Side-chain swaps in an antibody Fv against a Caudoviricetes minor tail protein

Target, the minor tail protein from Caudoviricetes: MQTHAKHPADVRDLTFGFTKFLGRTGDSIASASFTADPGLTLGSNTHTLGVATVRVSGGAVDTDYRVTCSVTTSSGQIVNRSVIVQVRDL

Starting Fv, numbered sequentially along each chain: VH: EVQLVESGGGLVQPGGSLRLSCAASGFTFSIYSMNWVRQAPGKGLEWVGQIKDKLNGYTTHYAESVKGRFTISRDDSKNSLYLQMNSLKTEDTAVYYCARLEQDLEADDYWGQGTTVTVSS VL: DIVMTQTPLSLSVTPGQPASISCKSSQSIEDELALDKLNWVLQKPGQSPQRLIYEAEERDSGVPDRFSGSGSGTDFTLKISRVEAEDVGVYYCMQSYNNFTFGQGTKLEIK

Predicted complex (target, then binder):
Amino acid sequence: MQTHAKHPADVRDLTFGFTKFLGRTGDSIASASFTADPGLTLGSNTHTLGVATVRVSGGAVDTDYRVTCSVTTSSGQIVNRSVIVQVRDL
Amino acid sequence: EVQLVESGGGLVQPGGSLRLSCAASGFTFSIYSMNWVRQAPGKGLEWVGQIKDKLNGYTTHYAESVKGRFTISRDDSKNSLYLQMNSLKTEDTAVYYCARLEQDLEADDYWGQGTTVTVSS
Amino acid sequence: DIVMTQTPLSLSVTPGQPASISCKSSQSIEDELALDKLNWVLQKPGQSPQRLIYEAEERDSGVPDRFSGSGSGTDFTLKISRVEAEDVGVYYCMQSYNNFTFGQGTKLEIK
């Protein structure tokens, strides 16, 4: 997986895939929630049966931010995935 | 860009102690787990241990071969990783790499250039 | 500890020919998201190691598509479709499921 670079002025959508895990159990995303390290702004989010998406903006130049997606599946399991957003003056 | 620079290697007698440092730059050090990996002369890579980031409580884990003798620490205010090596043995002779390796974050790995530790009488 | 076993330990390949390296783990290294925590690392002569593949089959940024990873559970393979001179070095598999453990390494040489 590639690290996600953004300019501080960019507004970007991040996607988190869970289809391998969900496909094994015949399960689906029932809800998704997101957290980020302080300084990065999280906006609206959506999900499909297998993918969750969150909008990110802001951040300080030369700073890295962890963004974590927490999914509750239709069977009631809770799973998490994290990525790094690197804010750079591209 | 990302740089990891190890220092503190040298010649030490068996039973001695040595402290390695790793200076990090080009990334937000405090949110990444950091690792030490070593390579004995003519041998393969061996993971030595790790220290987790602040969010994960700075917990440490060690390979069995060094447990009880080596201690990993970090100072996020100085972007620095440390390896305290006590009760050194000749089999600890190796190049020691500072490495940013991730298990649960999908991020790139980075390795330093290494510093050489020689344990010999 | 999870033991990683590579075969072969050395490989001589004519330029332009394929290469294949096997890695077996002593137990499953699949995590709770069904992701295989198997990495392939290359150490070129005189250089520090660099990762090529993560999650068994995902190429890192800038890794040529002639490198491909496959496998699941305990059995994994790295393939190079056409070996080039710059591919010379020692290839390690490394599990990242429970701490880290390296295979013994496979030395790739050009003949």

Every structure and binding outcome here was computed rather than measured in an experiment.

Round 1. What heavy-chain Y32I and L55W produced was weaker predicted binding than the starting design, which remained the reference. Y32 had hydrogen-bonded to target D64 and rested against target D64 and I84, whereas isoleucine, lacking the ring and hydroxyl, only grazed I84. L55 had leaned on target R66, but tryptophan just brushed target D37. Losing the tyrosine was a plausible cause, although the swaps were not separated.

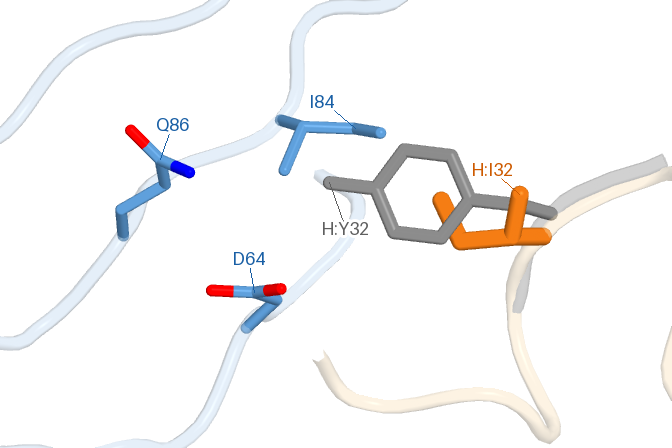
Heavy-chain Y32I near target D64, I84 and Q86, with the old side chain gray, the new one orange and target residues blue. In every panel, a dashed line is a polar contact in that particular model; the discussion ignores those that don't recur across predictions.

Round 2. Binding was modelled for heavy-chain G26E and Y32I with light-chain E57W, which together hurt it badly. The complex could not be placed reliably, so the new contacts were unknown. The swaps removed both the Y32 hydroxyl that bonded to target D64 and the E57 carboxylate that paired with target K20. G26, at the edge of target R88, may also have had little room for a side chain.

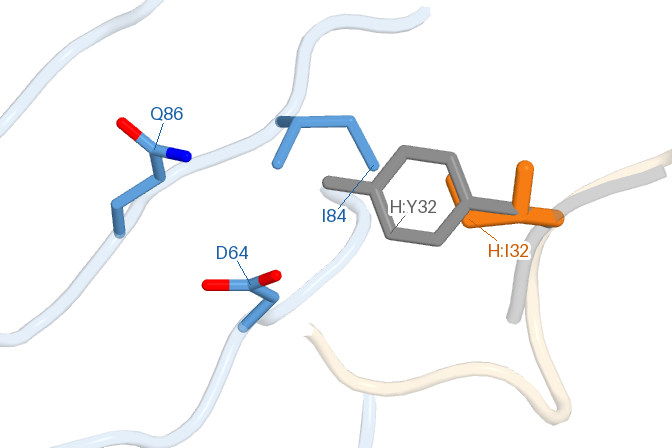
Heavy-chain Y32I beside target D64, I84 and Q86.

Round 3. With heavy-chain I31L and L55T in place, the binder roughly matched the reference in predicted binding, and neither swap was kept. L31 preserved the packing against target D64 and Y65 and the backbone hydrogen bond to target R66, and also reached target I84. The shorter T55 nearly lost touch with R66, while the heavy-chain G26 backbone gained a hydrogen bond to target R88. Small gains and losses may have cancelled.

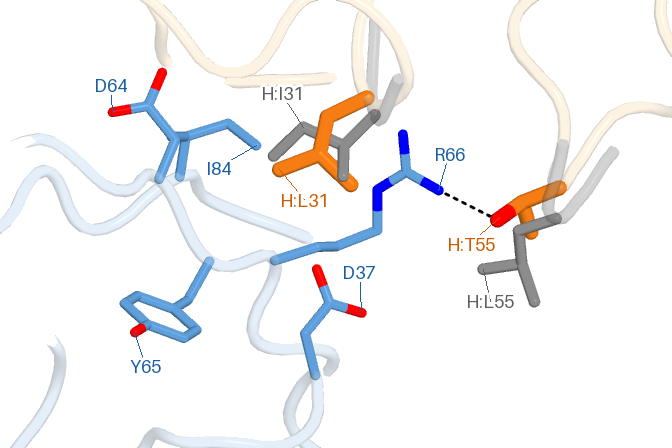
Heavy-chain I31L and L55T with target D37, D64, Y65, R66 and I84.

Round 4. For heavy-chain T28S and L105W, predicted binding deteriorated sharply relative to the reference. No trustworthy arrangement of the complex emerged. T28 had hydrogen-bonded to target D64, and L105 had sat among target R66, S82 and I84. Serine retains a hydroxyl, so crowding by tryptophan seemed the likelier problem.

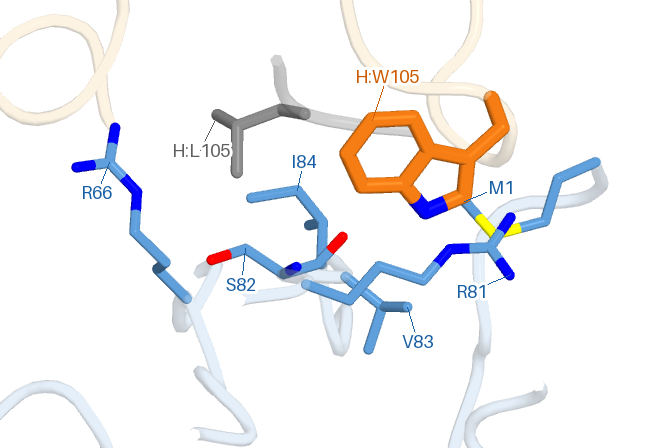
Heavy-chain L105W laid onto the earlier design's pose, with target M1, R66, R81, S82, V83 and I84.

Round 5. Heavy-chain F27W and light-chain E30W produced much weaker predicted binding and left the binder's placement uncertain. F27 had only skimmed target D64, but E30 had formed a salt bridge with target R24. Tryptophan cannot supply that charge, and the larger ring at position 27 may also have disturbed CDR-H1.

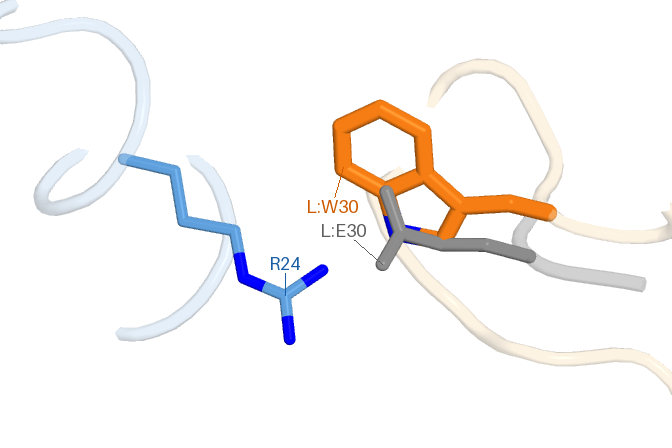
Light-chain E30W next to target R24.

Round 6. Binding was computed for heavy-chain F27R and I31R with light-chain S61Q, a set that hurt it severely. The model gave no dependable new contacts. In the reference, I31 lay against target D64 and Y65 with its backbone bonded to target R66, while F27 made little contact and S61 none that lasted. Arginine at 31 could have been repelled by R66, and replacing F27 could have unsettled the loop.

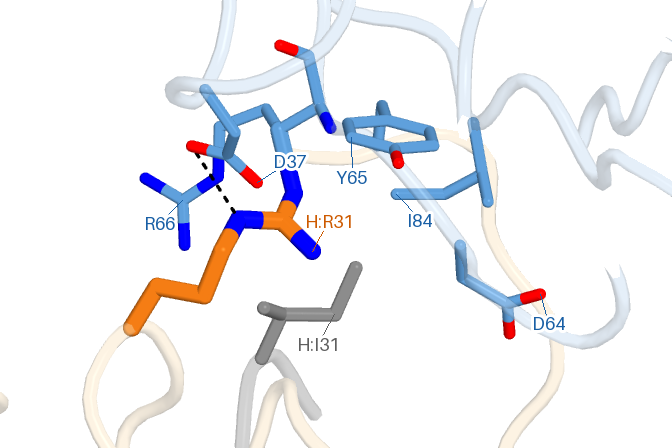
Heavy-chain I31R among target D37, D64, Y65, R66 and I84.

Round 7. With heavy-chain L105E and A107L in place, the binder was predicted to fall far short of the reference, and its pose was unresolved. L105 had offered a nonpolar surface to target R66, S82 and I84, and A107 had lightly touched target T3 and I84. Burying a charge near I84, or adding bulk beside it, may have been costly.

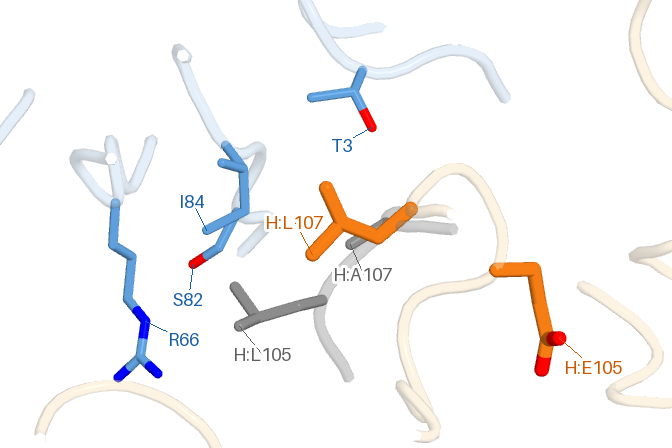
Heavy-chain L105E and A107L laid onto the earlier design's pose, with target T3, R66, S82 and I84.

Round 8. For heavy-chain L105A and E106Q, predicted binding improved, and this variant became the reference. A105 let go of target R66 but stayed against target S82 and I84. Position 106 gave up its salt bridge with target R81. Instead, Q106 rested on target V83 and made backbone-to-backbone hydrogen bonds with S82 and I84. Heavy-chain I31 and A107 also closed onto I84, and G26 bonded to target R88, although heavy-chain L55 lost its packing with R66 and light-chain L33 with target F18. Less bulk and less charge together apparently let CDR-H3 pair with the target strand.

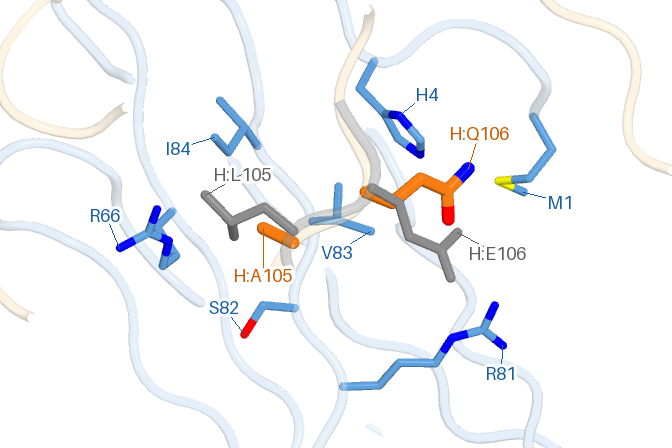
Heavy-chain E106Q and L105A with target M1, H4, R66, R81, S82, V83 and I84.

Round 9. What heavy-chain E102R and A105H produced was far weaker predicted binding. E102 had been just within reach of target R66, whereas arginine held no steady contact. H105 kept the alanine's contact with target S82 but not with target I84. Heavy-chain I31 and Y32 also came away from I84, and G26 lost its bond to target R88. Renewed bulk at 105 and a positive charge near R66 were both plausible causes.

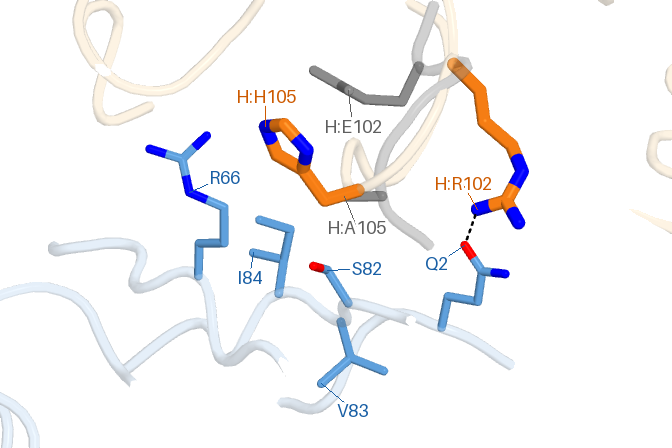
Heavy-chain A105H and E102R with target Q2, R66, S82, V83 and I84.

Round 10. Binding was modelled for heavy-chain I31Q and light-chain E55D, which hurt it greatly and yielded no credible pose. I31 had covered target D64, Y65 and I84, and E55 had formed a salt bridge with target R81. Polar glutamine may have suited that patch poorly, and aspartate, despite keeping the charge, may have been too short to reach R81.

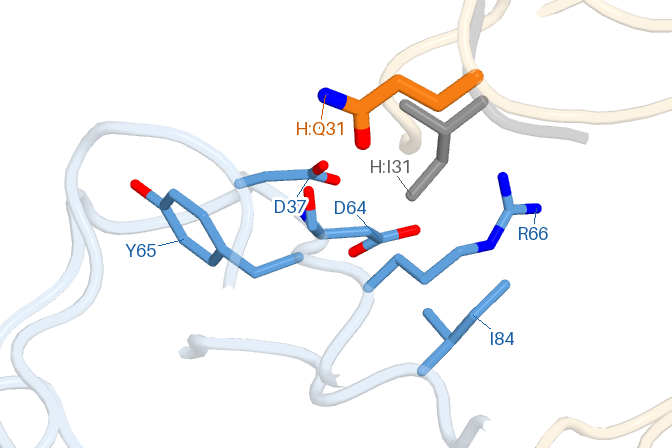
Heavy-chain I31Q laid onto the earlier design's pose, with target D37, D64, Y65, R66 and I84.

Round 11. With heavy-chain L55R and light-chain Y54Q in place, the binder outperformed the reference in predicted binding and replaced it. The swapped residues' own contacts did not explain this. L55 had grazed target D37 and R66, R55 put a like charge near R66, and light-chain position 54 had no stable contact before or after. Elsewhere, heavy-chain E102 gained a salt bridge with R66 and contact with target I84, and A105 reached target V83. These shifts may have outweighed the loss of the heavy-chain T28 backbone bond to target D64.

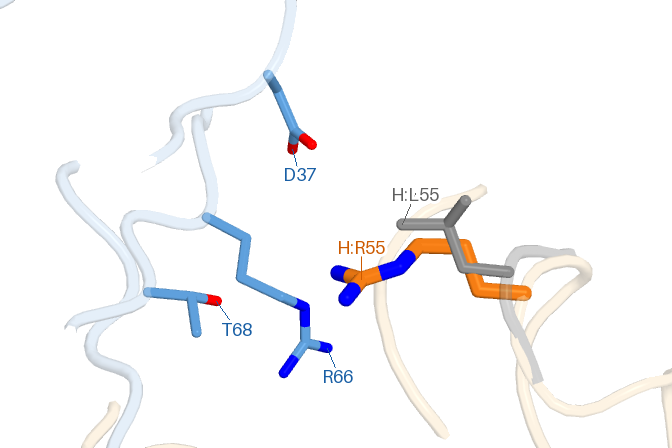
Heavy-chain L55R near target D37, R66 and T68.

Round 12. For heavy-chain T28H, R100Y and E102W, predicted binding deteriorated steeply. H28 stayed against target D64 with altered hydrogen bonding, and Y100 removed a like charge near target R88 while only brushing it and target Q86. W102 still met target I84 but could not keep the salt bridge to target R66, which passed to heavy-chain D104. Heavy-chain I31 lost its hold on target Y65, R66 and I84, suggesting that the larger rings had collectively displaced CDR-H1.

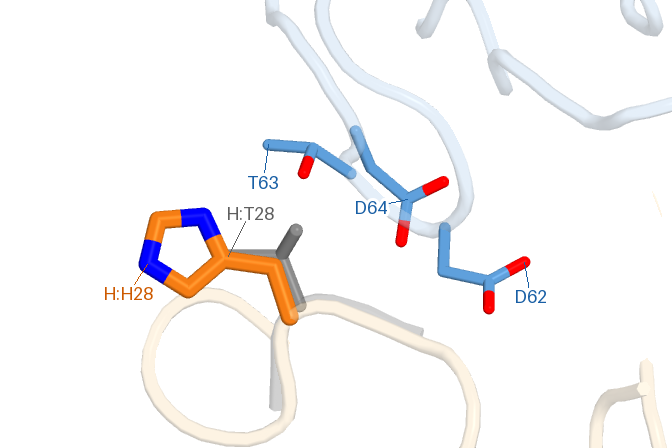
Heavy-chain T28H beside target D62, T63 and D64.

Round 13. Light-chain Q54Y and S61M produced essentially unaltered predicted binding, so the reference stood. The restored Y54 skimmed target M1 and Q2, where glutamine had made no lasting contact. Position 61 traded faint contact with target M1 and T3 for equally faint contact with Q2 and T3. Heavy-chain T28 and Y32 gained hydrogen bonds to target D64 and Q86, respectively, perhaps offset by lost packing at target I84, F21 and M1.

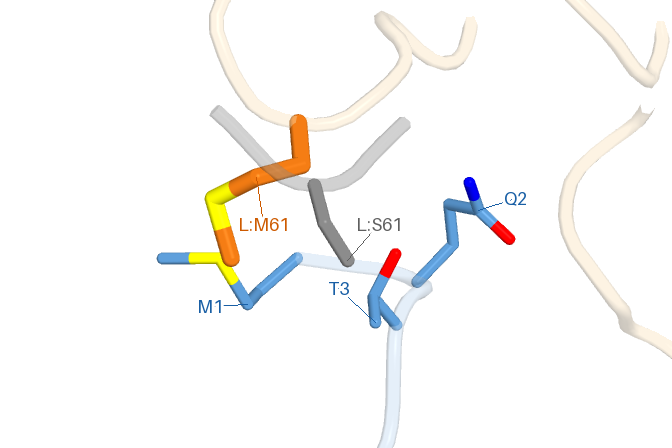
Light-chain S61M with target M1, Q2 and T3.

Round 14. Binding was computed for heavy-chain D104T and light-chain D60S, which hurt it heavily. D104 had been at the fringe of target R66 and S82, whereas T104 just reached target M1. S60 lost the aspartate's slight contact with M1. Such marginal contacts hardly explained the drop, but heavy-chain I31 and E102 lost their packing with target I84, and A105 with target V83. One or both aspartates may have supported the loop geometry.

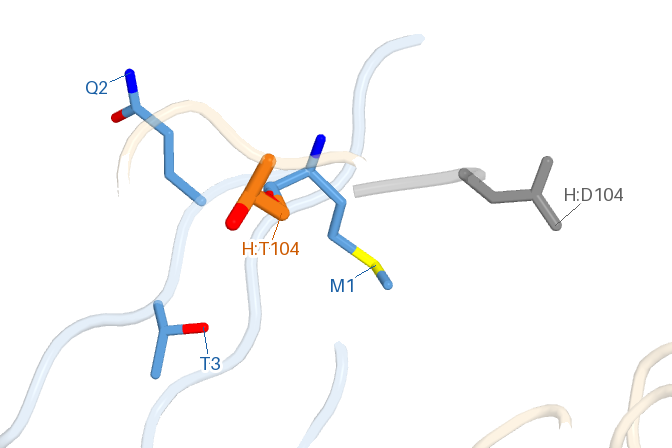
Heavy-chain D104T, with the old binder laid onto the new pose, near target M1, Q2 and T3.

Round 15. With heavy-chain L101M and light-chain Q54Y and S61M in place, the binder was predicted to outperform the reference, and all three swaps were carried forward. Positions 101 and 54 had no steady target contact before or after, while M61 settled against target M1 and T3, which serine had only grazed. Heavy-chain D53 gained a salt bridge with target R66, and the T28 and Y32 bonds of round 13 reappeared, though some packing at target I84, F21 and R81 was lost. Only L101M distinguished this variant from that of round 13, so it appeared to tip the balance, perhaps by adjusting CDR-H3 from within.

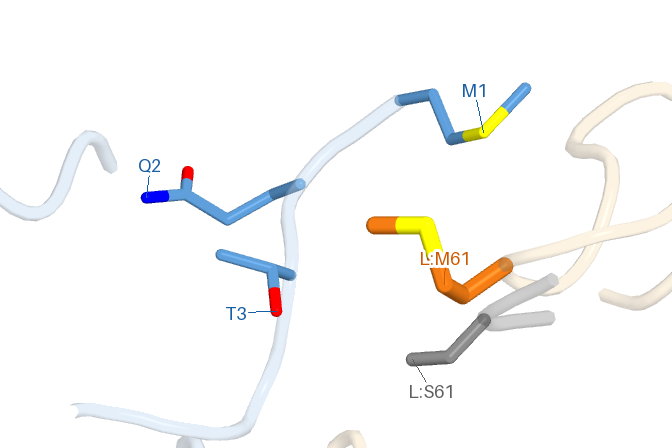
Light-chain S61M alongside target M1, Q2 and T3.

Round 16. For heavy-chain F27Y and D108Y, predicted binding fell far below the reference. Position 27 remained peripheral to target D64 and R88, but Y108 lost the aspartate's hydrogen bond to target Q86 and found no other partner. The heavy-chain Y32 bond to Q86, the E102 bridge to target R66 and the A105 contact with target S82 also went. New polar contacts from heavy-chain Q103 and D104 evidently did not compensate.

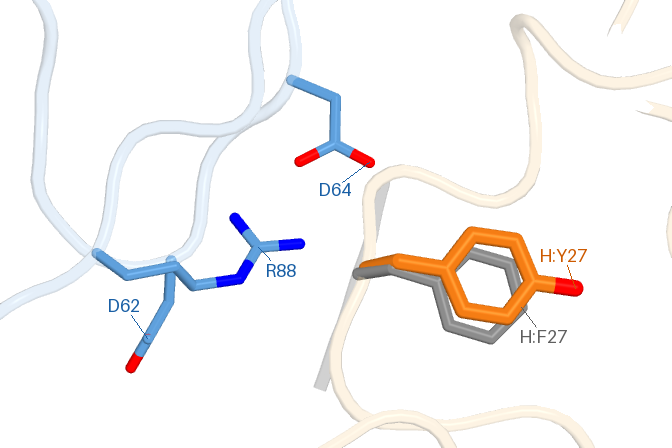
Heavy-chain F27Y near target D62, D64 and R88.

Round 17. What heavy-chain D108Y and light-chain L35Q produced was much weaker predicted binding, with a shifted pose. Q35, like leucine, only brushed target K20 and R81. Y108 again lost the bond to target Q86, heavy-chain E102 lost its bridge to target R66, and A105 lifted off target S82 and V83, although D104 gained a bridge to R81. The resemblance to round 16 pointed to D108Y, though it was never tried alone.

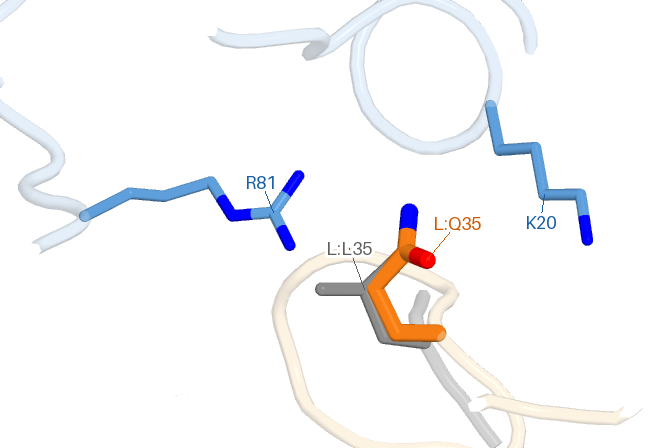
Light-chain L35Q with target K20 and R81.

Round 18. Binding was modelled for heavy-chain T28H and D104S, which hurt it severely. H28 kept contact with target D64 but lost the hydrogen bond from its own backbone, while S104, like the aspartate, hardly reached target R66 and S82. Heavy-chain R55 gained a salt bridge with target D37, but I31 came off target Y65, Y32 lost its bond to target Q86, and D53 its bridge to R66. Either swap could have disturbed the loops.

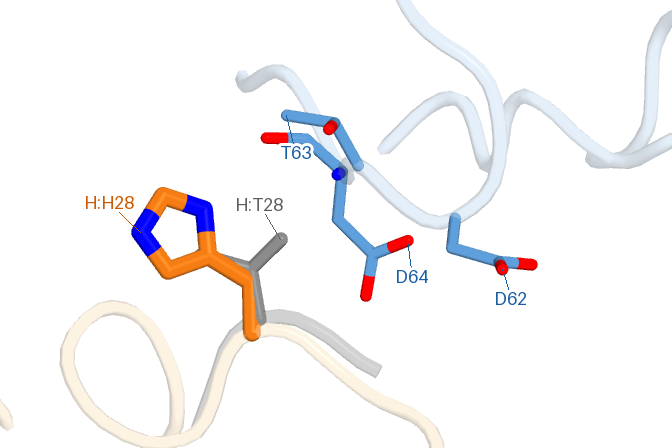
Heavy-chain T28H with target D62, T63 and D64.

The best design overall came from round 15: VH: EVQLVESGGGLVQPGGSLRLSCAASGFTFSIYSMNWVRQAPGKGLEWVGQIKDKRNGYTTHYAESVKGRFTISRDDSKNSLYLQMNSLKTEDTAVYYCARMEQDAQADDYWGQGTTVTVSS VL: DIVMTQTPLSLSVTPGQPASISCKSSQSIEDELALDKLNWVLQKPGQSPQRLIYEAEERDMGVPDRFSGSGSGTDFTLKISRVEAEDVGVYYCMQSYNNFTFGQGTKLEIK

It carried heavy-chain L55R, L101M, L105A and E106Q and light-chain S61M, with light-chain Y54 restored. Its predicted binding was far better than that of the start, and its interface was modelled with confidence.

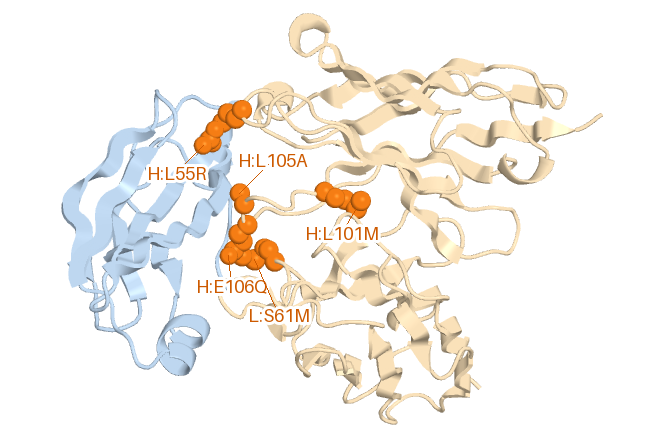
The whole final complex, with the target pale blue, the binder pale orange and side chains that differ from the start as orange spheres.

The predictions favored a CDR-H3 lying along the target strand from S82 to I84, with small heavy-chain residues at 105 and 107, neutral Q106 pairing backbone to backbone, and M101 apparently helping indirectly. In CDR-H1 they favored T28 and Y32 hydrogen-bonding to target D64, and an aliphatic residue at 31 against target Y65 and I84. Heavy-chain Y32 and D108 both held target Q86.

The favored designs also met the target's basic residues with acids: heavy-chain D53 and E102 at target R66, and light-chain E30, E55 and E57 at target R24, R81 and K20, respectively. Nonpolar light-chain L33 covered target F21 and V79, and M61 lay against the target's N-terminus. Charge matching was not absolute, since heavy-chain E106 proved dispensable and R55 was accepted beside target R66. Although the evidence came from combined swaps, the predictions argued against bulky residues at heavy-chain 28, 105 or 107, polar ones at 31, and replacing heavy-chain F27, Y32, E102, D104, D108 or those light-chain glutamates.